The target is Plasmid stabilization protein.

Target sequence: MPQVIVTEDAAQGLERCRQFLAAKAPEAAKRAGQAIERQFLLLETAPDIGRPFPEMPELRELVIAFGDSGYVALYHHEPTADAVYVLAFRHQKEAGN

Starting minibinder: NDDPEFFDLLFEFLDIMRNEDPDDPKTREKLREILRKLKEGDFSPENQWLVDLHIKTIEKTLQ

Predicted starting complex, target first:
Amino acid sequence: MPQVIVTEDAAQGLERCRQFLAAKAPEAAKRAGQAIERQFLLLETAPDIGRPFPEMPELRELVIAFGDSGYVALYHHEPTADAVYVLAFRHQKEAGN
Amino acid sequence: NDDPEFFDLLFEFLDIMRNEDPDDPKTREKLREILRKLKEGDFSPENQWLVDLHIKTIEKTLQ
Repeated sequence: MPQVIVTEDAAQGLERCRQFLAAKAPEAAKRAGQAIERQFLLLETAPDIGRPFPEMPELRELVIAFGDSGYVALYHHEPTADAVYVLAFRHQKEAGN
Repeated sequence: NDDPEFFDLLFEFLDIMRNEDPDDPKTREKLREILRKLKEGDFSPENQWLVDLHIKTIEKTLQ
């Protein structure tokens, strides 16, 4: 099973999302964190579950539904290193603009 | 460094390729602007491989 590695940029995105939600709805922030953790655990057993980008097949997008919105993780599955690198994480937001 | 801006540009590019026609002149202008910003930016060495891949991909799309 590949190891899921969260890069510094992805970790900063995760913390930003946690802080934003926790400021408004702390119990929802806890549930969001659990949903995100469950999805990252799935990458250990199903690293190809995320949607690939045909133009950049090195990248996949994992959409994590939560409430009326959700989150997006960009990741790279590197089979030769037996690893999944989570490269970026952000709120799936269209309503912000 | 410009790493947060790089990921904003990457997400924008991926949304464009998912939702827009790459032969549309307005779309192509958006791609050229992203490409310009990627080439002018200063990004960390650990992300440079992805920056280079992003540049190469946009250039191929604009061929």

All structures and binding effects here come from computation, not from measurement.

## Trial 1: D3S and E46R

It would seem that D3S with E46R leaves predicted affinity about where it was. Originally, binder D3, in the N-terminal loop, sits near the target's acidic D9, and binder E46, in helix 3, near target E8 and D9. Serine now hydrogen-bonds to target D9, and arginine forms a salt bridge with it. The contacts don't explain why this better charge match gains nothing. The starting design remains the parent.

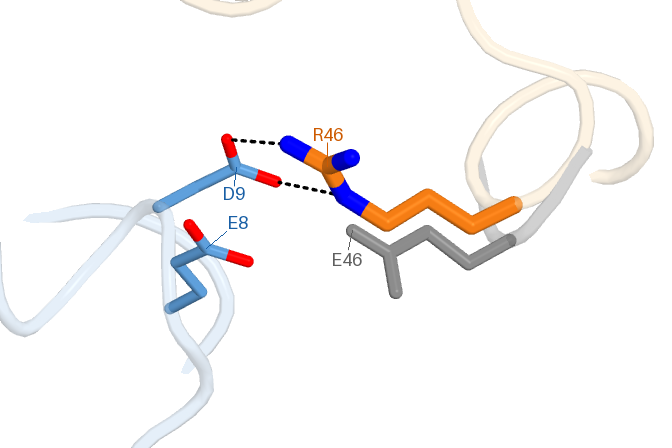
E46R beside target E8 and D9, with the old side chain gray, the new one orange and target residues blue. These views use one predicted model apiece and draw its polar contacts as dashes; only those that persist from model to model count as bonds in the text.

## Trial 2: F7Y

Once F7Y is made, the modelled interaction is undermined. This helix 1 ring still rests against target D9, L87 and A88, and gains a hydrogen bond to the L87 backbone. That bond may not repay the cost of stripping water from the hydroxyl. The parent keeps F7.

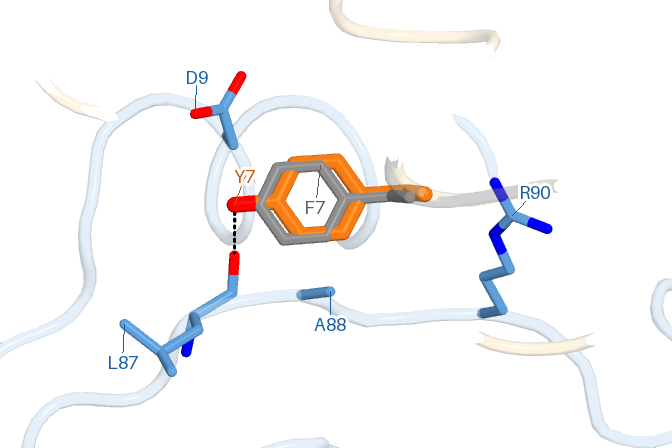
F7Y with target D9, L87, A88 and R90.

## Trial 3: L10M and L53A

Given L10M and L53A, the model expects greatly diminished binding. In the parent, L10 in helix 1 meets target M56, L59 and L74, while L53 in helix 3 meets target M56 and E58. The variant cannot be placed reliably. A more flexible side chain and a much shorter one plausibly loosen this hydrophobic patch, and both are dropped.

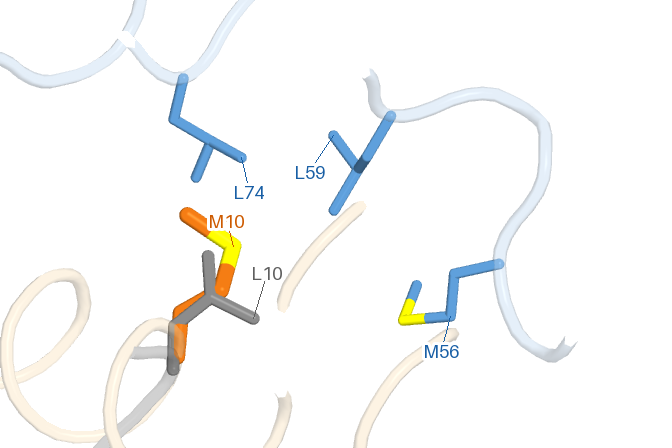
L10M with target M56, L59 and L74.

## Trial 4: F11D and F13Y

After F11D and F13Y, both in helix 1, the binder shows a large predicted loss in affinity. The parent's F11 lies against target V72, L74, A88 and R90, and its F13 against target M56. No trustworthy bound arrangement emerges for the variant. A carboxylate on a mostly nonpolar surface is probably costly, though the tyrosine may contribute. Neither is kept.

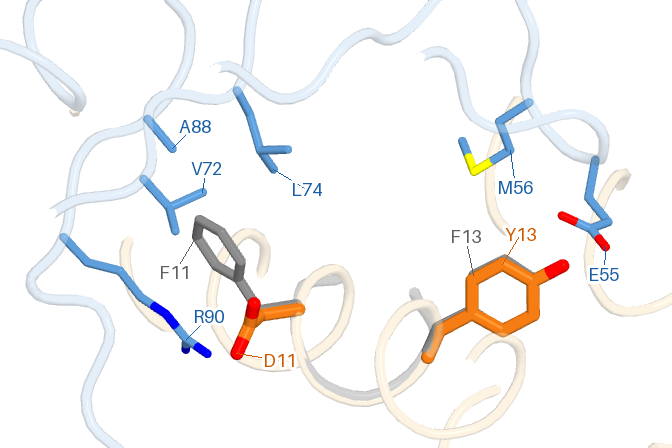
F11D and F13Y laid onto the parent's pose, with target E55, M56, V72, L74, A88 and R90.

## Trial 5: F11W and E46K

F11W with E46K appears to leave computed affinity higher. The larger indole keeps the phenylalanine's partners and also reaches target F89. Lysine replaces repulsion with salt bridges to target E8 and D9, and binder D2 and D3 settle against target D9. Either mutation could be responsible, although a positive charge at 46 brings no net gain in trial 1. This variant becomes the parent.

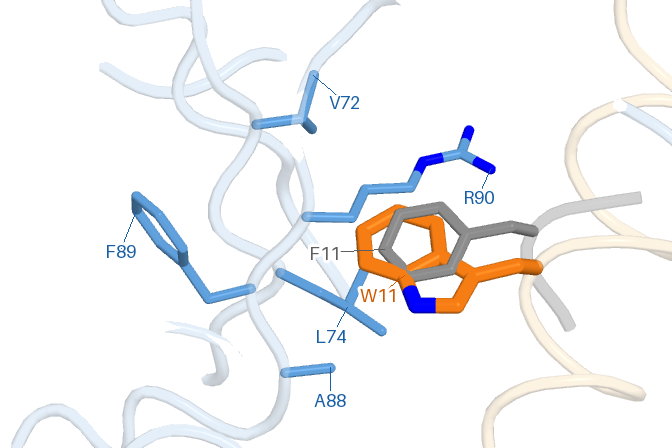
F11W with target V72, L74, A88, F89 and R90.

## Trial 6: E40A

With E40A made, the predicted interaction is essentially preserved. Neither side chain at this helix 2 position has lasting contact with the target, which probably explains the indifference. The parent stays as it is.

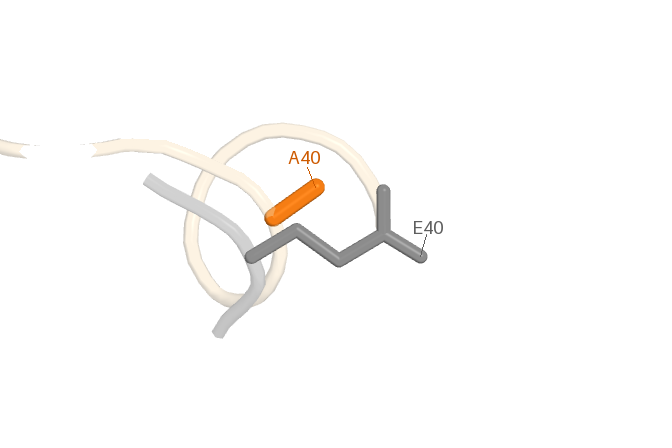
E40A, with no target residue near enough to draw.

## Trial 7: D2N and R18M

Given D2N and R18M, expected binding is sharply diminished. Binder R18, in helix 1, forms a salt bridge with target E61 despite lying near target R51. Methionine only grazes those residues and target F53. In the binder's loop, N2 lets go of target D9, and D3 loses its backbone hydrogen bond there. Either site could account for the drop, and both mutations are discarded.

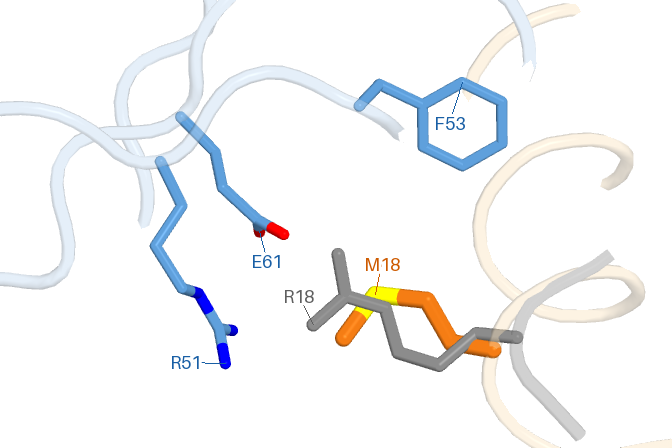
R18M with target R51, F53 and E61.

## Trial 8: D3I

After D3I, the binder is predicted to lose affinity. The backbone hydrogen bond from position 3 to target D9 disappears, as does binder D2's contact. Binder F7 and W49 pick up target L74 and L87 respectively, apparently without compensating. Aspartate may help shape the loop, and the parent retains it.

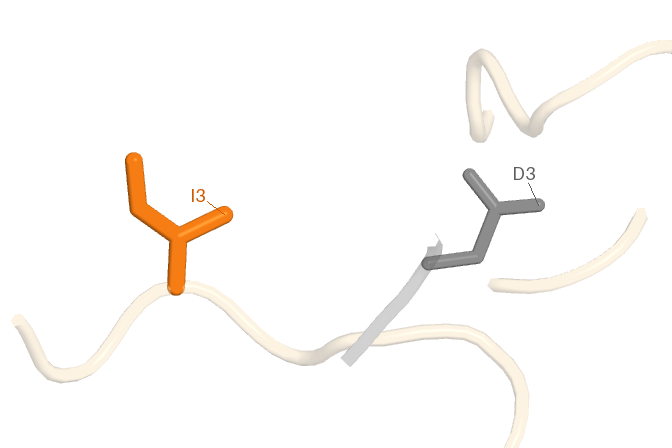
D3I, with the parent laid onto the new pose and no target residue within drawing range.

## Trial 9: E12Y and W49S

E12Y with W49S would seem to leave modelled affinity far lower. In helix 1, tyrosine reaches target N97, where glutamate has no stable partner. In helix 3, serine gives up the tryptophan's contact with target H76, and binder D2 also loosens from target D9. Lost aromatic packing may outweigh a contact at the target's terminus, but the mutations aren't tested separately. The parent is unchanged.

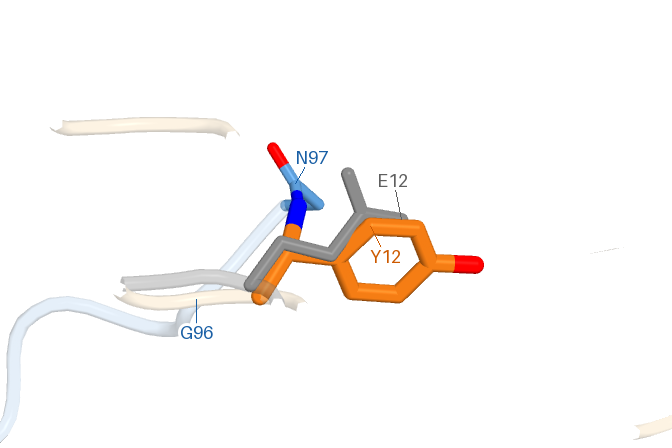
E12Y with target G96 and N97.

## Trial 10: N47K

Once N47K is made, the computed interaction weakens. This helix 3 position goes from brushing target D9 to forming a salt bridge with it, while binder D2 and D3 lose their contacts there. Lysine may displace the loop by competing for the same partner. N47 stays in the parent.

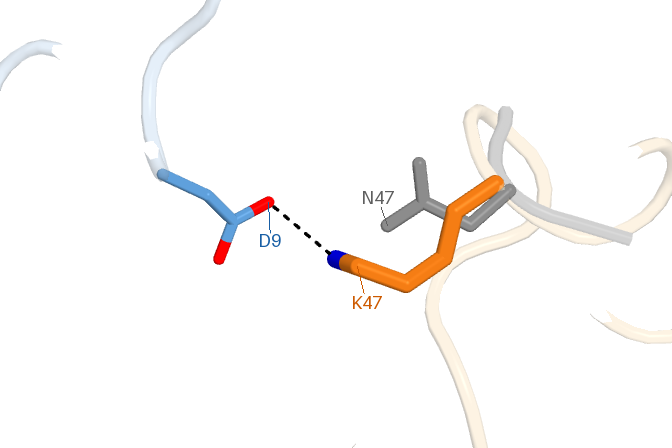
N47K with target D9.

## Trial 11: W11L and R18M

Given W11L and R18M, the model expects much poorer binding and cannot settle on how the variant sits. Leucine offers less surface than tryptophan to the patch around target L74 and F89, and methionine cannot form a salt bridge with target E61. Both trials containing R18M fare badly, but neither isolates it. The pair is dropped.

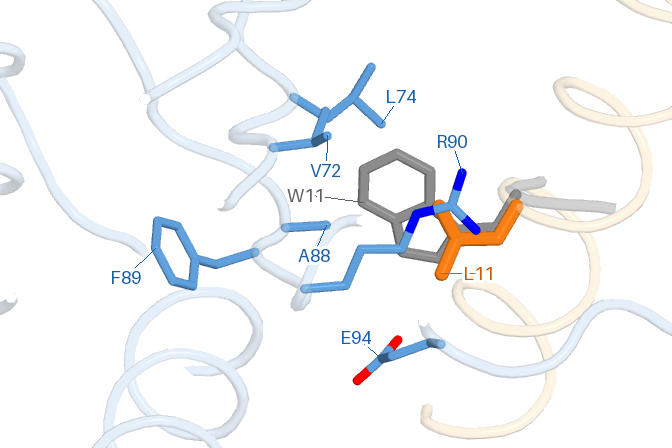
W11L laid onto the parent's pose, with target V72, L74, A88, F89, R90 and E94.

## Trial 12: D8F and D15E

After D8F and D15E in helix 1, predicted affinity falls below the parent's. Binder position 8, previously unengaged, now lies against target R90, E94, A95 and G96. However, binder D15's salt bridge to target R90 is lost with the longer glutamate, and the binder's loop leaves target D9. The added nonpolar contact seemingly fails to offset these losses, so neither mutation carries forward.

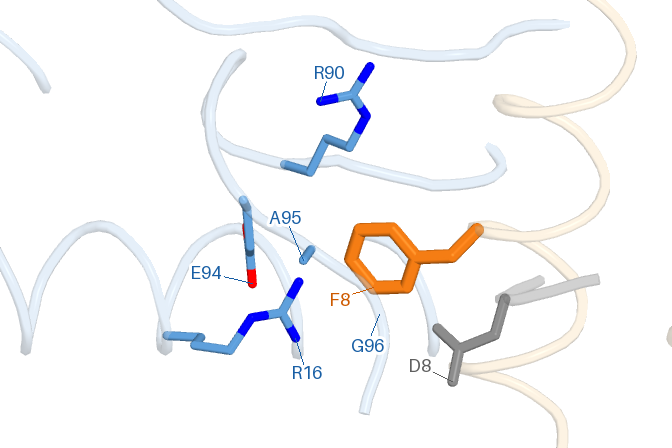
D8F with target R16, R90, E94, A95 and G96.

## Trial 13: D3K

It would seem that D3K leaves predicted affinity lower. Despite its opposite charge, lysine does not pair with target D9, and the backbone hydrogen bond and binder D2's contact vanish. As with isoleucine, loop geometry may matter more than charge. Serine, tolerated alongside E46R on the earlier parent, does hydrogen-bond to target D9. The parent keeps D3.

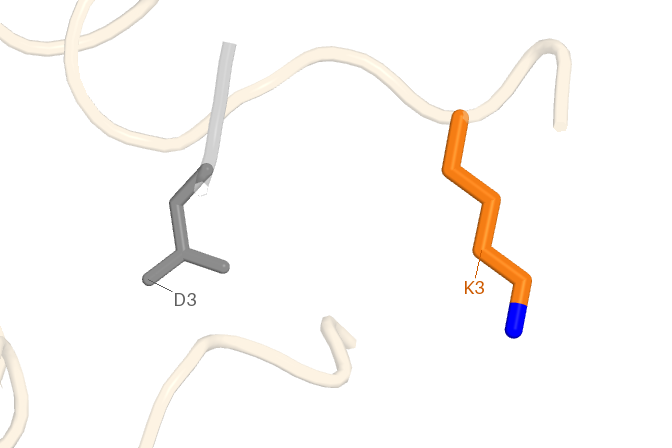
D3K, with the parent laid onto the new pose and no target residue close enough to show.

## Trial 14: D23K

Once D23K is made, the modelled interaction stays roughly the same. This loop position has no persistent target contact with either charge, so the reversal presumably goes unfelt. It is not adopted.

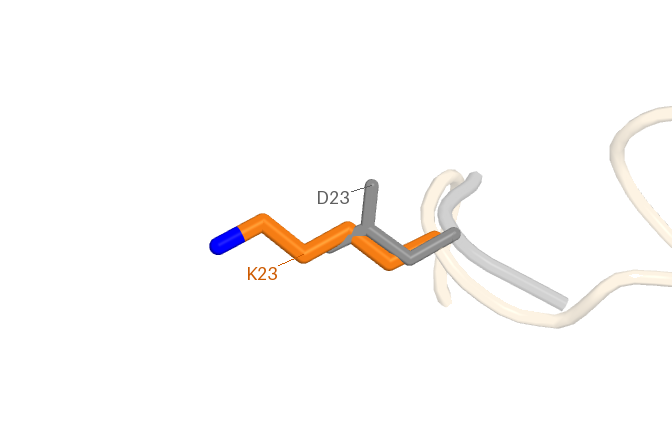
D23K, with no target residue close enough to draw.

## Trial 15: N19Y and K46H

Given N19Y and K46H, the model expects improved binding. The contacts don't explain it: binder position 19, in helix 1, has no regular partner before or after, and histidine trades the salt bridges to target E8 and D9 for a glancing contact with D9. Those bridges do appear dispensable. Both mutations enter the parent.

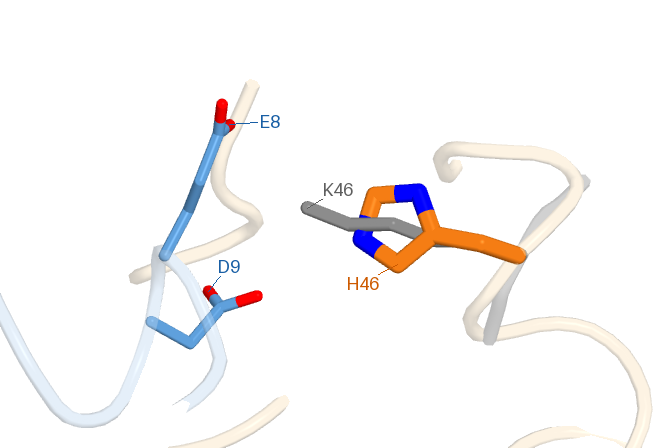
K46H with target E8 and D9.

## Trial 16: P4A and W11F

After P4A and W11F, the binder shows a steep loss in computed affinity. The smaller ring keeps target L74, A88 and R90 but misses V72 and F89. Early in helix 1, alanine loses proline's faint contact with target D9, and binder D2 and D3 disengage too. Reduced packing and a looser N-terminus could both contribute. The parent stands.

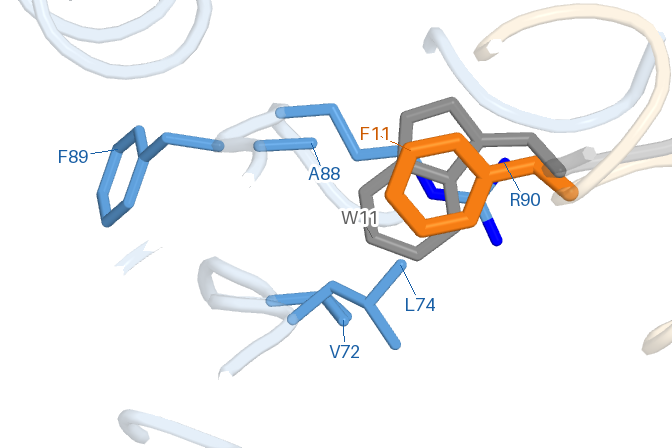
W11F with target V72, L74, A88, F89 and R90.

## Trial 17: N1H and L10M

N1H with L10M appears to leave predicted affinity lower. The binder's first residue loses its backbone hydrogen bond to target E8, and methionine keeps target L74 but loses M56 and L59. Helix 3 gains contacts while binder F7 loses target L87, suggesting a shifted fit. Branched leucine may suit position 10 better, consistent with trial 3, though L10M is never tested alone. Neither mutation is kept.

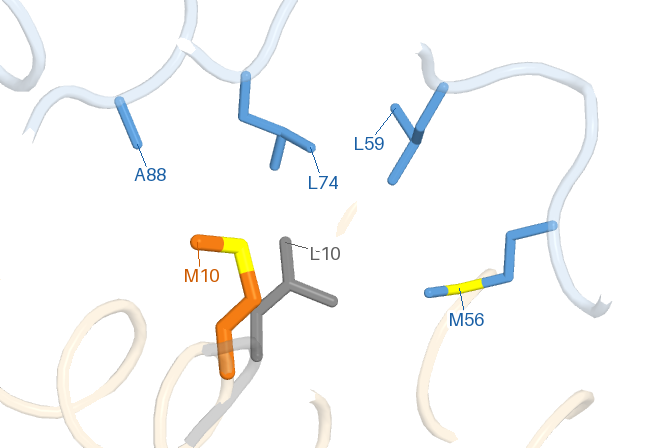
L10M with target M56, L59, L74 and A88.

## Trial 18: H54L

Once H54L is made, the predicted interaction is strengthened. Histidine at this helix 3 position only skims target M56, whereas leucine nestles against it. A nonpolar side chain likely extends the hydrophobic cluster that binder L10, F13 and L53 form around that methionine. The mutation is kept.

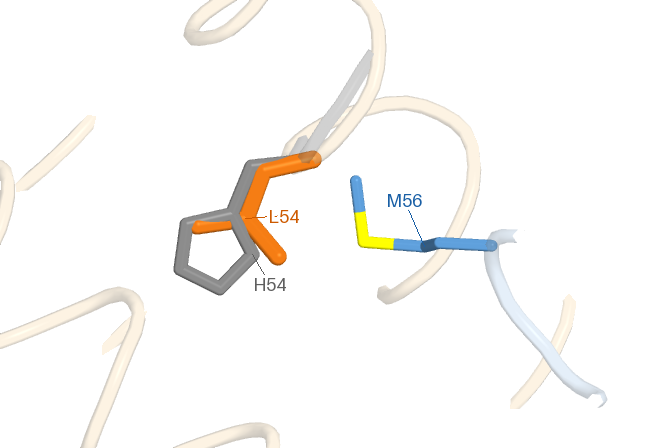
H54L with target M56.

## What the predictions favor

The best design carries F11W, N19Y, E46H and H54L relative to the start. It is predicted to bind far better than the starting design, with a confidently modelled interface.

Final sequence: NDDPEFFDLLWEFLDIMRYEDPDDPKTREKLREILRKLKEGDFSPHNQWLVDLLIKTIEKTLQ

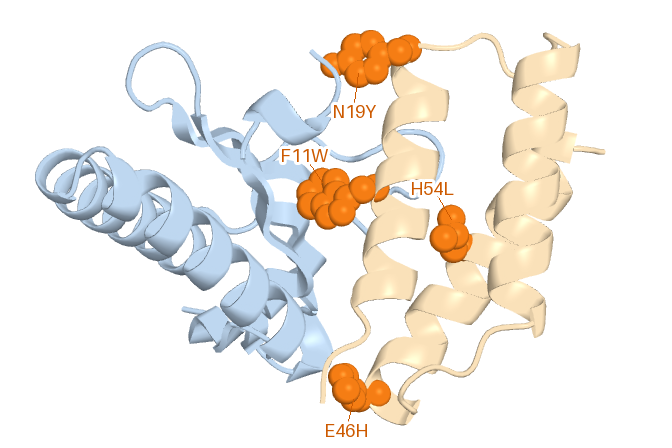
The final complex, with the target pale blue, the binder pale orange and side chains that differ from the start as orange spheres.

The predictions favor a broad nonpolar face on binder helices 1 and 3. It has phenylalanine at 7 against target L87 and A88, a large aromatic at 11 reaching target V72 and F89, and tryptophan at 49 against target H76. Leucines at 10, 53 and 54 surround target M56. Of these positions, only 7 and 54 are tested by single mutations.

Around that face, the favored designs keep binder D15 paired with target R90, binder R18 paired with target E61, and a small polar residue at 3 that lets the loop hydrogen-bond to target D9.

The predictions argue against shrinking the nonpolar side chains or making them more polar, and against isoleucine or lysine at 3. They also give little reason to chase salt bridges to target E8 and D9, which appear dispensable from binder position 46 and come with a loss from position 47.